# Side-chain changes in a minibinder against a PIN family toxin

The surface covered by this binder was mostly helical, with aromatic and aliphatic side chains lying beside polar and charged ones and a short loop at one edge. It belongs to a putative PIN family toxin component of a toxin-antitoxin system from Alicyclobacillus. All structures and binding effects described here were computed, and none were measured.

Target sequence: MKVVLDTNVFISGLLMPKSVPGRIVQAWKNSQYTLVMSEALLNEIERVLNYPKIQRRLHWESERVKQYVSLLRFYSELVSIEETLISIPRELLRDEKDYPILATYISGQANWLVSGDEHFQDTRRQYSICTPSEFLKEIGI

Starting binder, 79 residues: MSIEEMSPTGKDLIEAARKIVEEAKKKGKLSKKDLKKVEGRMFNLLLEAVESNADITTEEVEVIARIYKKLYRELVKSQ

The predicted pose of the binder on its target:
């Protein structure tokens, strides 16, 4: 099973390990699914992890963000998204930050894209997009 | 970088993964699901070390991750 996580789902899961997003990230750590990733999503995660308020919550020392992103890259299926981004119709999505996520899902031929209700709007019927709670039910957790 | 050049923490992480694989081999033939659990145990070990500020370098983390994948491949081949 190949899965793309919305960046917000991944970050929330890291910050709140007992939450629904936290259980999804833990399932990845337990090798229960293949996380599909792109350099665009990795760069966004790295940028967010370097925010001072996020670093204070994680209690990470220097180099930990680089180490974590390195492991995330190593234990993920990386896909290139440049051509897929060009092929996605303009104005399909309301949020520009959602285009790299959708492109990663398409390029990786992922089985699921996990994101909250307020993202991807009408395209949720066109693609296999589910909420975090729906995804946990799908994998039997 | 060689294993001999690693920090004590890096050496402990490698040895812990070797013990996990040894224990798994002793159980006889494992299902695909059980093999994934062994892979997850090793990955979790390294990821938790990074998350808890273990005294290891980024170079060590990358080398250990490659060693873990090698150990897992050897376990799968032994099935």
């Amino acid at each position: 099973m190949k899965v793309v996580l919305d960046t917000n789902v991944f970050i929330s899961g890291l910050l709140m390990p007992k939450s629904v997003p936290g259980r999804i990230v833990q399932a990845w750590k337990n090798s229960q699914y293949t996380l599909v990733m792109s350099e665009a999503l990795l760069n966004e995660i790295e940028r967010v992890l370097n925010y001072p308020k996020i670093q204070r919550r994680l209690h990470w020392e220097s180099e930990r963000v680089k180490q974590y992103v390195s492991l995330l890259r190593f234990y993920s299926e990386l896909v290139s998204i440049e051509e897929t981004l060009i092929s996605i119709p303009r104005e399909l999505l309301r949020d520009e930050k959602d285009y790299p996520i959708l492109a990663t899902y398409i390029s990786g031929q992922a089985n699921w894209l996990v994101s909250g209700d307020e993202h991807f709007q009408d395209t949720r019927r066109q693609y296999s997009i589910c909420t975090p709670s729906e995804f946990l039910k799908e994998i039997g957790i | 970088m060689s294993i001999e050049e690693m920090s004590p923490t890096g050496k402990d992480l490698i040895e812990a993964a070797r013990k996990i694989v040894e224990e798994a081999k002793k159980k006889g033939k494992l299902s695909k699901k059980d093999l994934k659990k062994v892979e997850g145990r090793m990955f979790n070990l390294l990821l938790e070390a990074v998350e808890s500020n273990a005294d290891i370098t980024t170079e060590e983390v990358e080398v250990i991750a490659r060693i873990y994948k090698k150990l897992y491949r050897e376990l799968v081949k032994s099935q």

The binder's second helix lay across target K29, Y68 and L71, the following loop met target R64, and the third helix ran past target Q67 and F74. Each candidate was compared with the baseline, meaning the best design up to that point. All changes were made in the binder.

## E51I/V61H

With E51I/V61H, the modelled interface deteriorated sharply. In the second helix, E51 had formed a salt bridge with target K29, touched Y68 and made a backbone hydrogen bond to W60. In the third, V61 had rested against target Q67 and L71. The candidate could not be placed reliably, so its contacts were unknown. Isoleucine cannot pair with lysine, but either change could have been responsible.

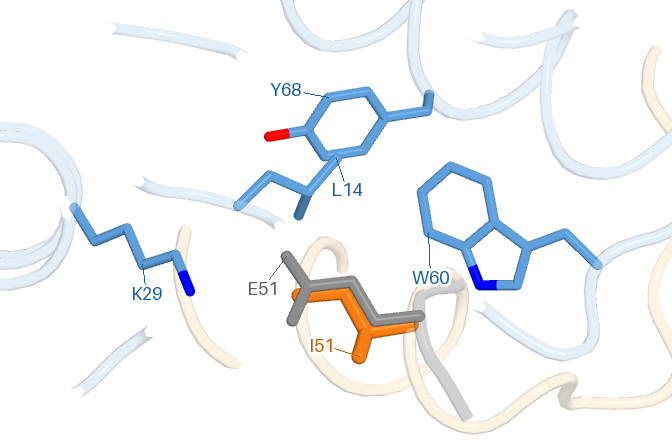
E51I near target L14, K29, W60 and Y68, with the old side chain gray, the new one orange and target residues blue. The close-ups each come from a single predicted structure, whose polar contacts are dashed; the text goes by what most predictions agree on, which may be fewer bonds.

## L47F

The predicted effect of L47F was positive. In the second helix, leucine had touched target K29, Y68 and L71. Phenylalanine kept those partners and reached W28 and Y75, while binder F43 let go of W28 and K29. The larger ring probably filled this aromatic-rich hollow better. This candidate became the baseline.

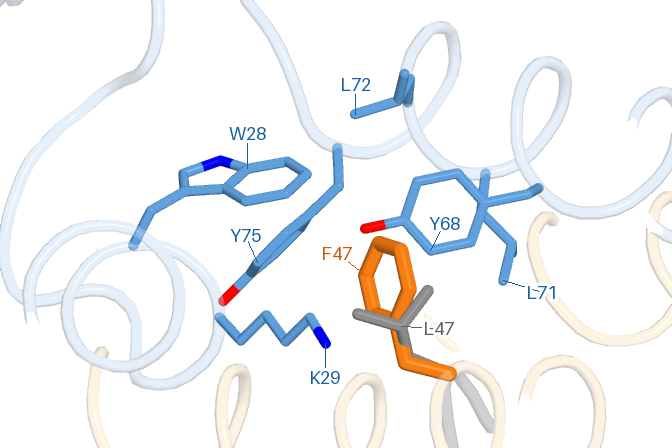
L47F among target W28, K29, Y68, L71, L72 and Y75.

## E51L/V61T

E51L/V61T caused the modelled interface to deteriorate. L51 touched target L14, W60 and Y68 but lost the K29 salt bridge and the backbone bond to W60. T61 stayed against target L71 and hydrogen-bonded to Q67. Binder E48 took over the pairing with K29, which apparently was not enough to compensate.

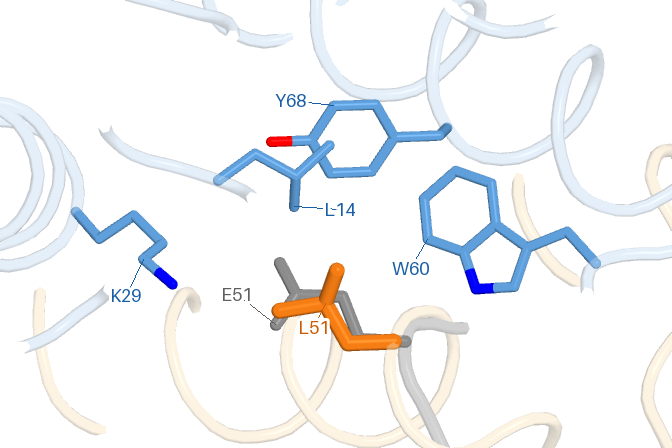
E51L beside target L14, K29, W60 and Y68.

## N53Y

For N53Y, the predicted effect was negative. This loop asparagine had hydrogen-bonded to target R64 and the backbone of H59. Tyrosine added contact with target H59 and W60, but lost the side-chain bond to R64, and binder E51 lost its backbone bond to W60. The bulky ring may have disturbed a polar network suited to a compact amide.

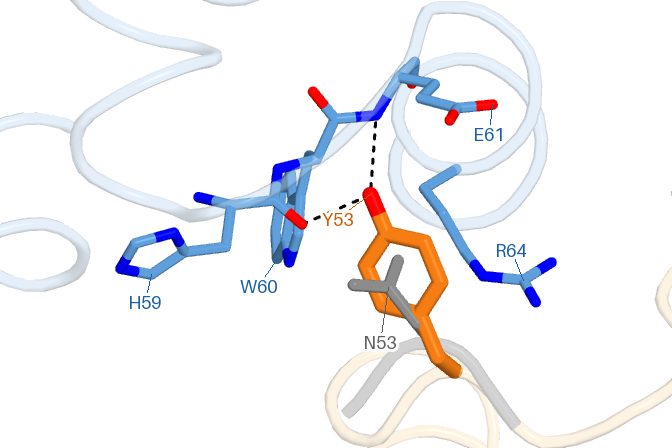
N53Y with target H59, W60, E61 and R64.

## F43L/N44H

F43L/N44H left the modelled interface essentially unchanged. In the second helix, leucine replaced phenylalanine against target Y75, so the ring seemed dispensable there. H44 only grazed target Q26 and K29, whereas asparagine had hydrogen-bonded to Q26. Binder A65 gained contact with target Y75. Neither change was kept.

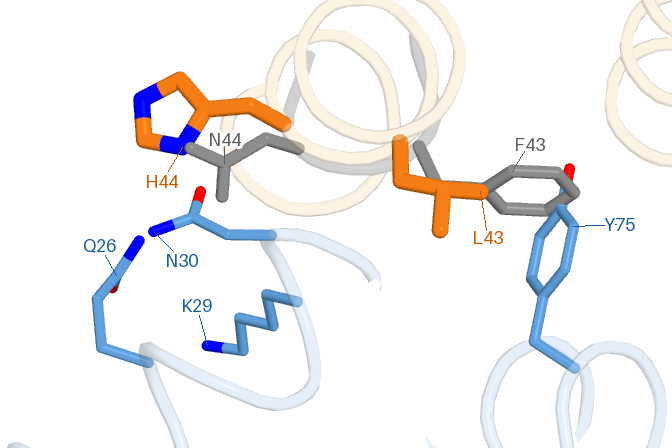
F43L/N44H near target Q26, K29, N30 and Y75.

## L46M/V50E

The predicted effect of L46M/V50E, both in the second helix, was strongly negative. M46 touched target L71 just as leucine had. V50 had nestled among target Q67, Y68 and L71, and glutamate gave up Y68 while gaining a salt bridge with R64. Binder E51 also lost its backbone bond to target W60. Partly burying a charge is a plausible cause, although V50E was never tried alone.

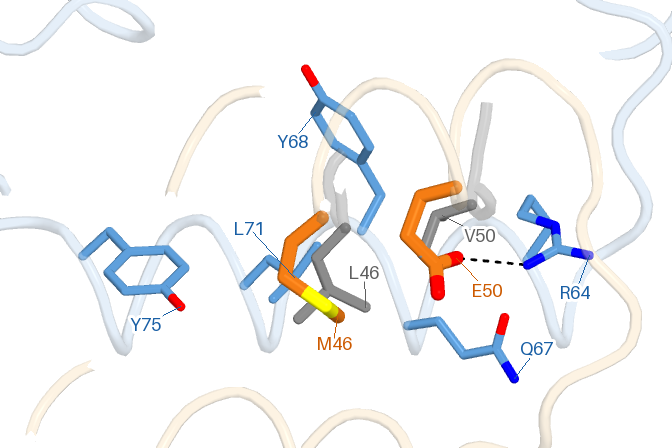
L46M/V50E facing target R64, Q67, Y68, L71 and Y75.

## F43R/R66E

The modelled interface improved with F43R/R66E. F43 had touched only target Y75. Arginine kept that contact, reached K29 and S31, and hydrogen-bonded to the W28 backbone, a natural use of its long stem and polar tip. In the third helix, E66 lay against target F74 as arginine had. The new contacts pointed toward position 43, but did not separate the two contributions. Both changes joined L47F in the baseline.

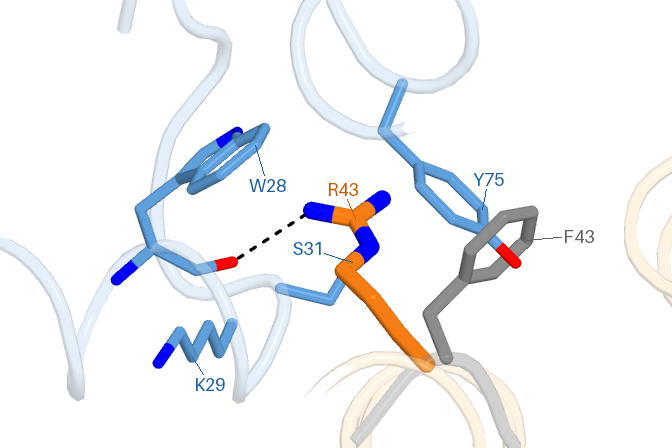
F43R alongside target W28, K29, S31 and Y75.

## E51P

E51P had a negative predicted effect. Proline still touched target W60, but lost the backbone bond to it, the K29 salt bridge and contact with L14 and Y68. Binder V50 and N53 shed contacts too. Besides removing the charge, proline probably distorted this end of the helix.

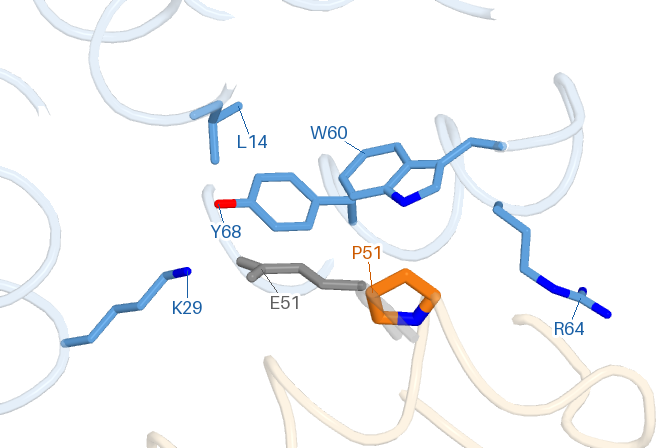
E51P near target L14, K29, W60, R64 and Y68.

## F47Y/E51A

Under F47Y/E51A, the modelled interface deteriorated severely. Tyrosine kept most of the phenylalanine's partners but lost target L72, which F47 reached in this baseline. A51 retained only the backbone bond to target W60. Binder R43 and N44 lost their bonds to the backbone of target W28 and K29. A hydroxyl in a largely nonpolar hollow and the missing glutamate could both have contributed.

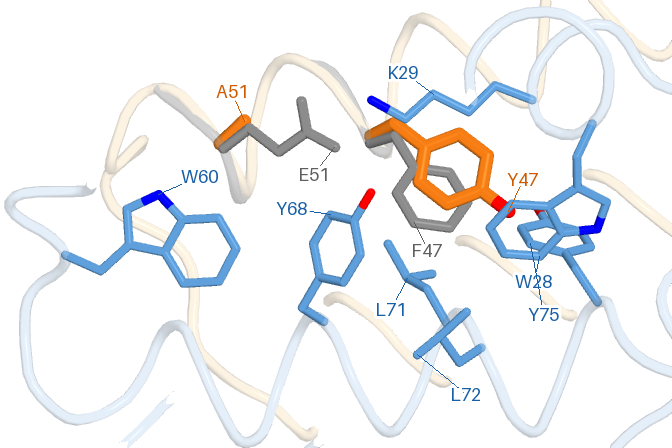
F47Y/E51A with target W28, K29, W60, Y68, L71, L72 and Y75.

## G40S/L46A

The predicted effect of G40S/L46A was neutral. In the second helix, G40 had only skimmed target K29, N30 and S31. Serine made firmer contact with N30, while binder E39 lost hold of S31. Alanine at 46 still reached target L71, suggesting that little bulk was needed there. The baseline stayed as it was.

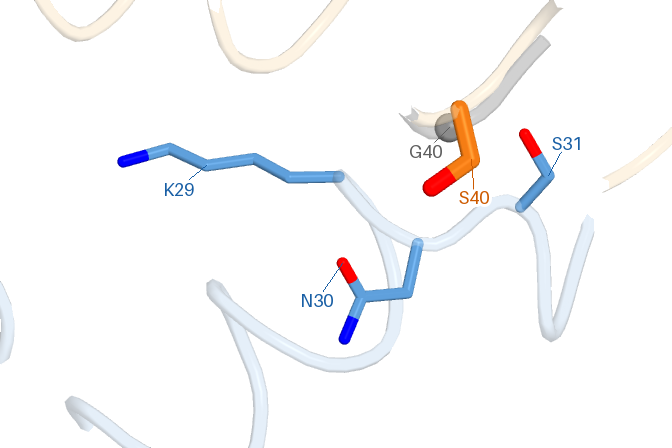
G40S next to target K29, N30 and S31.

## L46A/I56L

With L46A/I56L, the modelled interface held roughly steady. A46 again touched target L71. In the loop, L56 kept the backbone hydrogen bond to target Q67 but dropped the one to R64. Position 56 engaged the target through its main chain, which may explain why a similar side chain was tolerated. These changes were not carried forward.

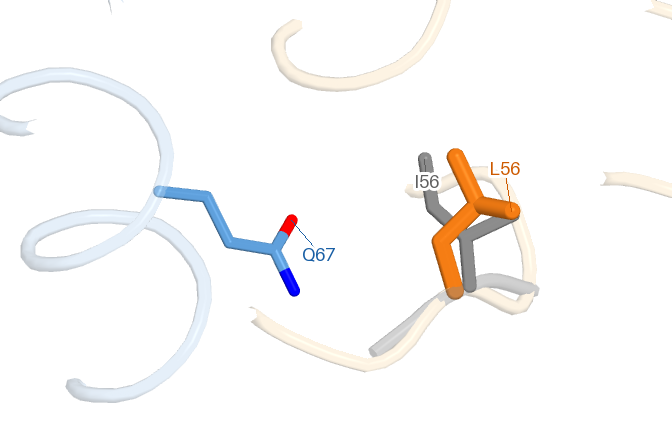
I56L beside target Q67.

## A65N

A65N produced a large negative predicted effect. In the third helix, alanine had sat against target F74. Asparagine kept that contact and added a hydrogen bond to Y75, but binder F47 lost Y75 and binder N53 lost its backbone bond to R64. A larger polar group in a tight space may have shifted the binder, at a cost that the new bond did not repay.

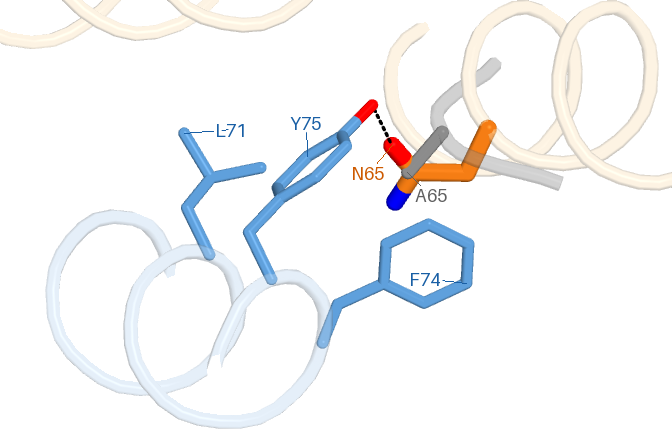
A65N against target L71, F74 and Y75.

## L46F

The modelled interface deteriorated when L46F was introduced. The ring touched target Y75 as well as L71. Elsewhere, binder E51 lost target L14, binder T58 lost contact with Q67, and binder E62 lost its hydrogen bond to S70. Since alanine had been tolerated here, the ring probably acted as a wedge rather than filling a gap.

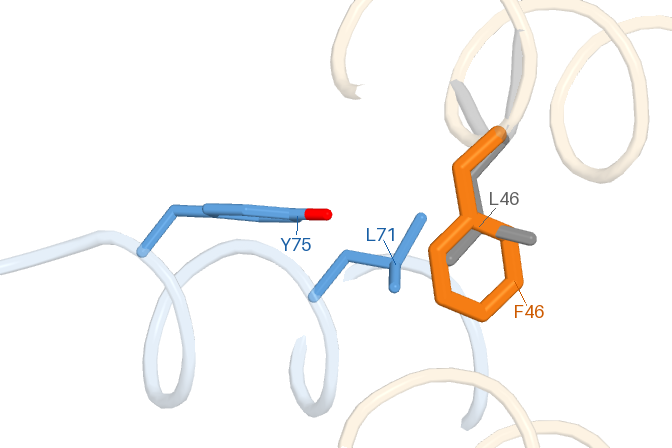
L46F over target L71 and Y75.

## E51L/A65S

E51L/A65S was negative in its predicted effect. L51 stayed against target W60 and Y68, but lost L14, the K29 salt bridge and the backbone bond to W60. S65 touched target F74 as alanine had. The result fitted the earlier replacements of E51, though a cost from serine could not be excluded.

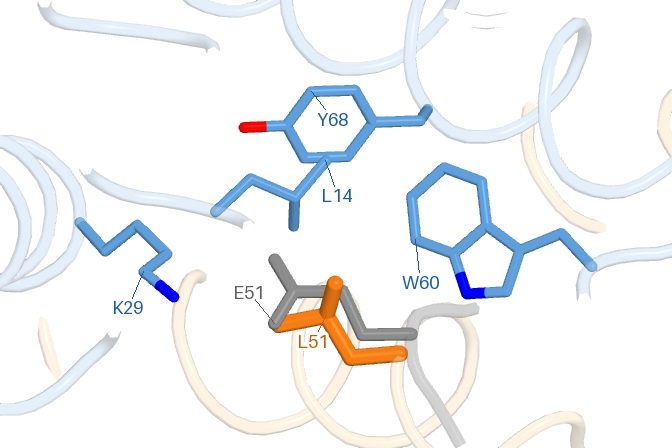
E51L amid target L14, K29, W60 and Y68.

## E66M/V76L

E66M/V76L made no appreciable difference to the modelled interface. Methionine took over the contact with target F74, and position 76, further along the third helix, had no persistent target partner with either side chain. Binder T58 lost a backbone bond to target E63 without evident cost. Neither change was adopted.

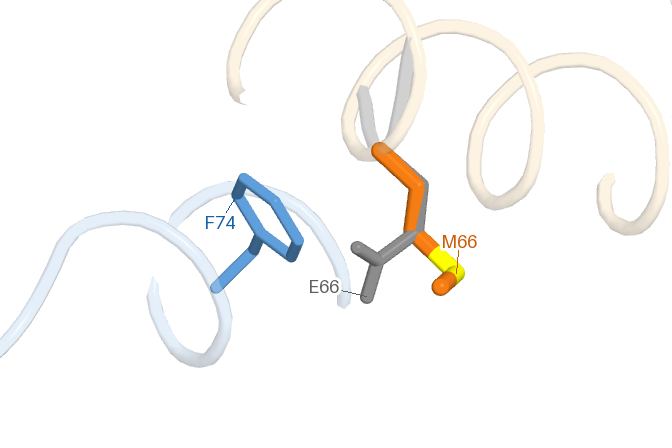
E66M beside target F74.

## N53S/V61H

For N53S/V61H, the modelled interface deteriorated. Serine only brushed target H59, W60 and R64, losing the hydrogen bonds that N53 had made, and binder I56 lost its backbone bond to R64. H61 preserved valine's contacts with target Q67 and L71. Serine was probably too short to sustain the loop's network, although histidine may have shared the blame.

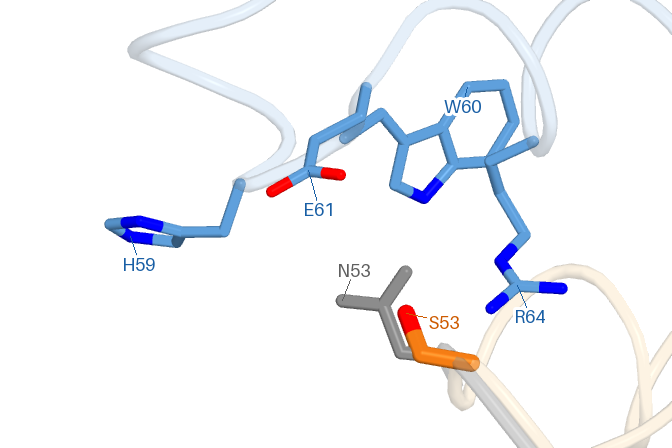
N53S near target H59, W60, E61 and R64.

## E66A

The predicted effect of E66A was negligible. Alanine scarcely reached target F74, so the glutamate's contact and charge both appeared dispensable. This suggested that the earlier gain came from R43, from removing R66, or from both. The baseline kept E66.

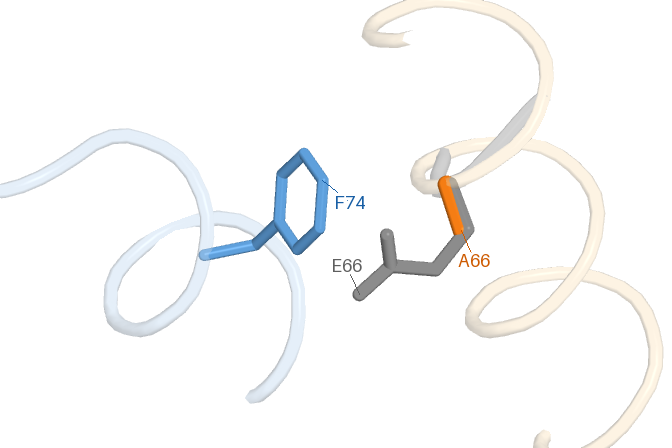
E66A opposite target F74.

## What this target wants from a binder

The best design carried F43R/L47F/R66E. Its modelled interface was greatly improved over the start and was predicted with confidence.

Final binder: MSIEEMSPTGKDLIEAARKIVEEAKKKGKLSKKDLKKVEGRMRNLLFEAVESNADITTEEVEVIAEIYKKLYRELVKSQ

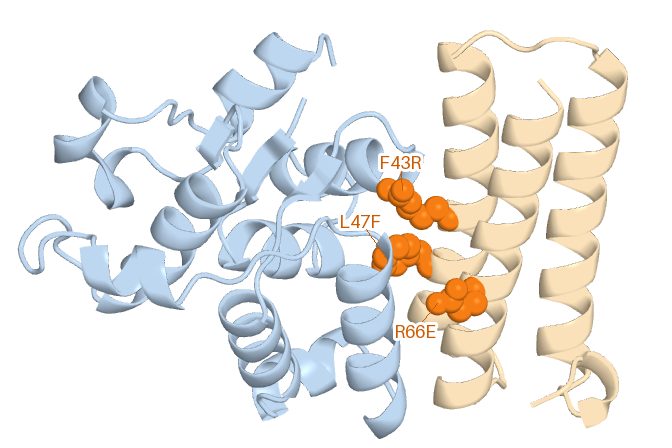
The whole final complex, with the target pale blue, the binder pale orange and side chains that differ from the start as orange spheres.

The predictions favor phenylalanine at binder position 47, filling the hollow formed by target W28, K29, Y68, L71, L72 and Y75. Around it, they favor E51, which pairs with target K29, and N53, which bonds to target R64 and the H59 backbone. Every candidate that replaced either residue had a negative predicted effect. R43 usefully reaches the target W28 backbone, though its benefit was seen only together with R66E.

Small nonpolar side chains look best at binder position 65, against target F74, and probably at 50 and 61, beside target L71, although those two were only changed in combination. Binder position 66 is permissive, and 46 appears to accept alanine as well as leucine.

The predictions argue against a ring at binder position 46 or 53, proline at 51, asparagine at 65 and probably a charge at 50. Several of these made new contacts while the modelled interface deteriorated, so the favored side chains are those that fit without displacing the bonds around them.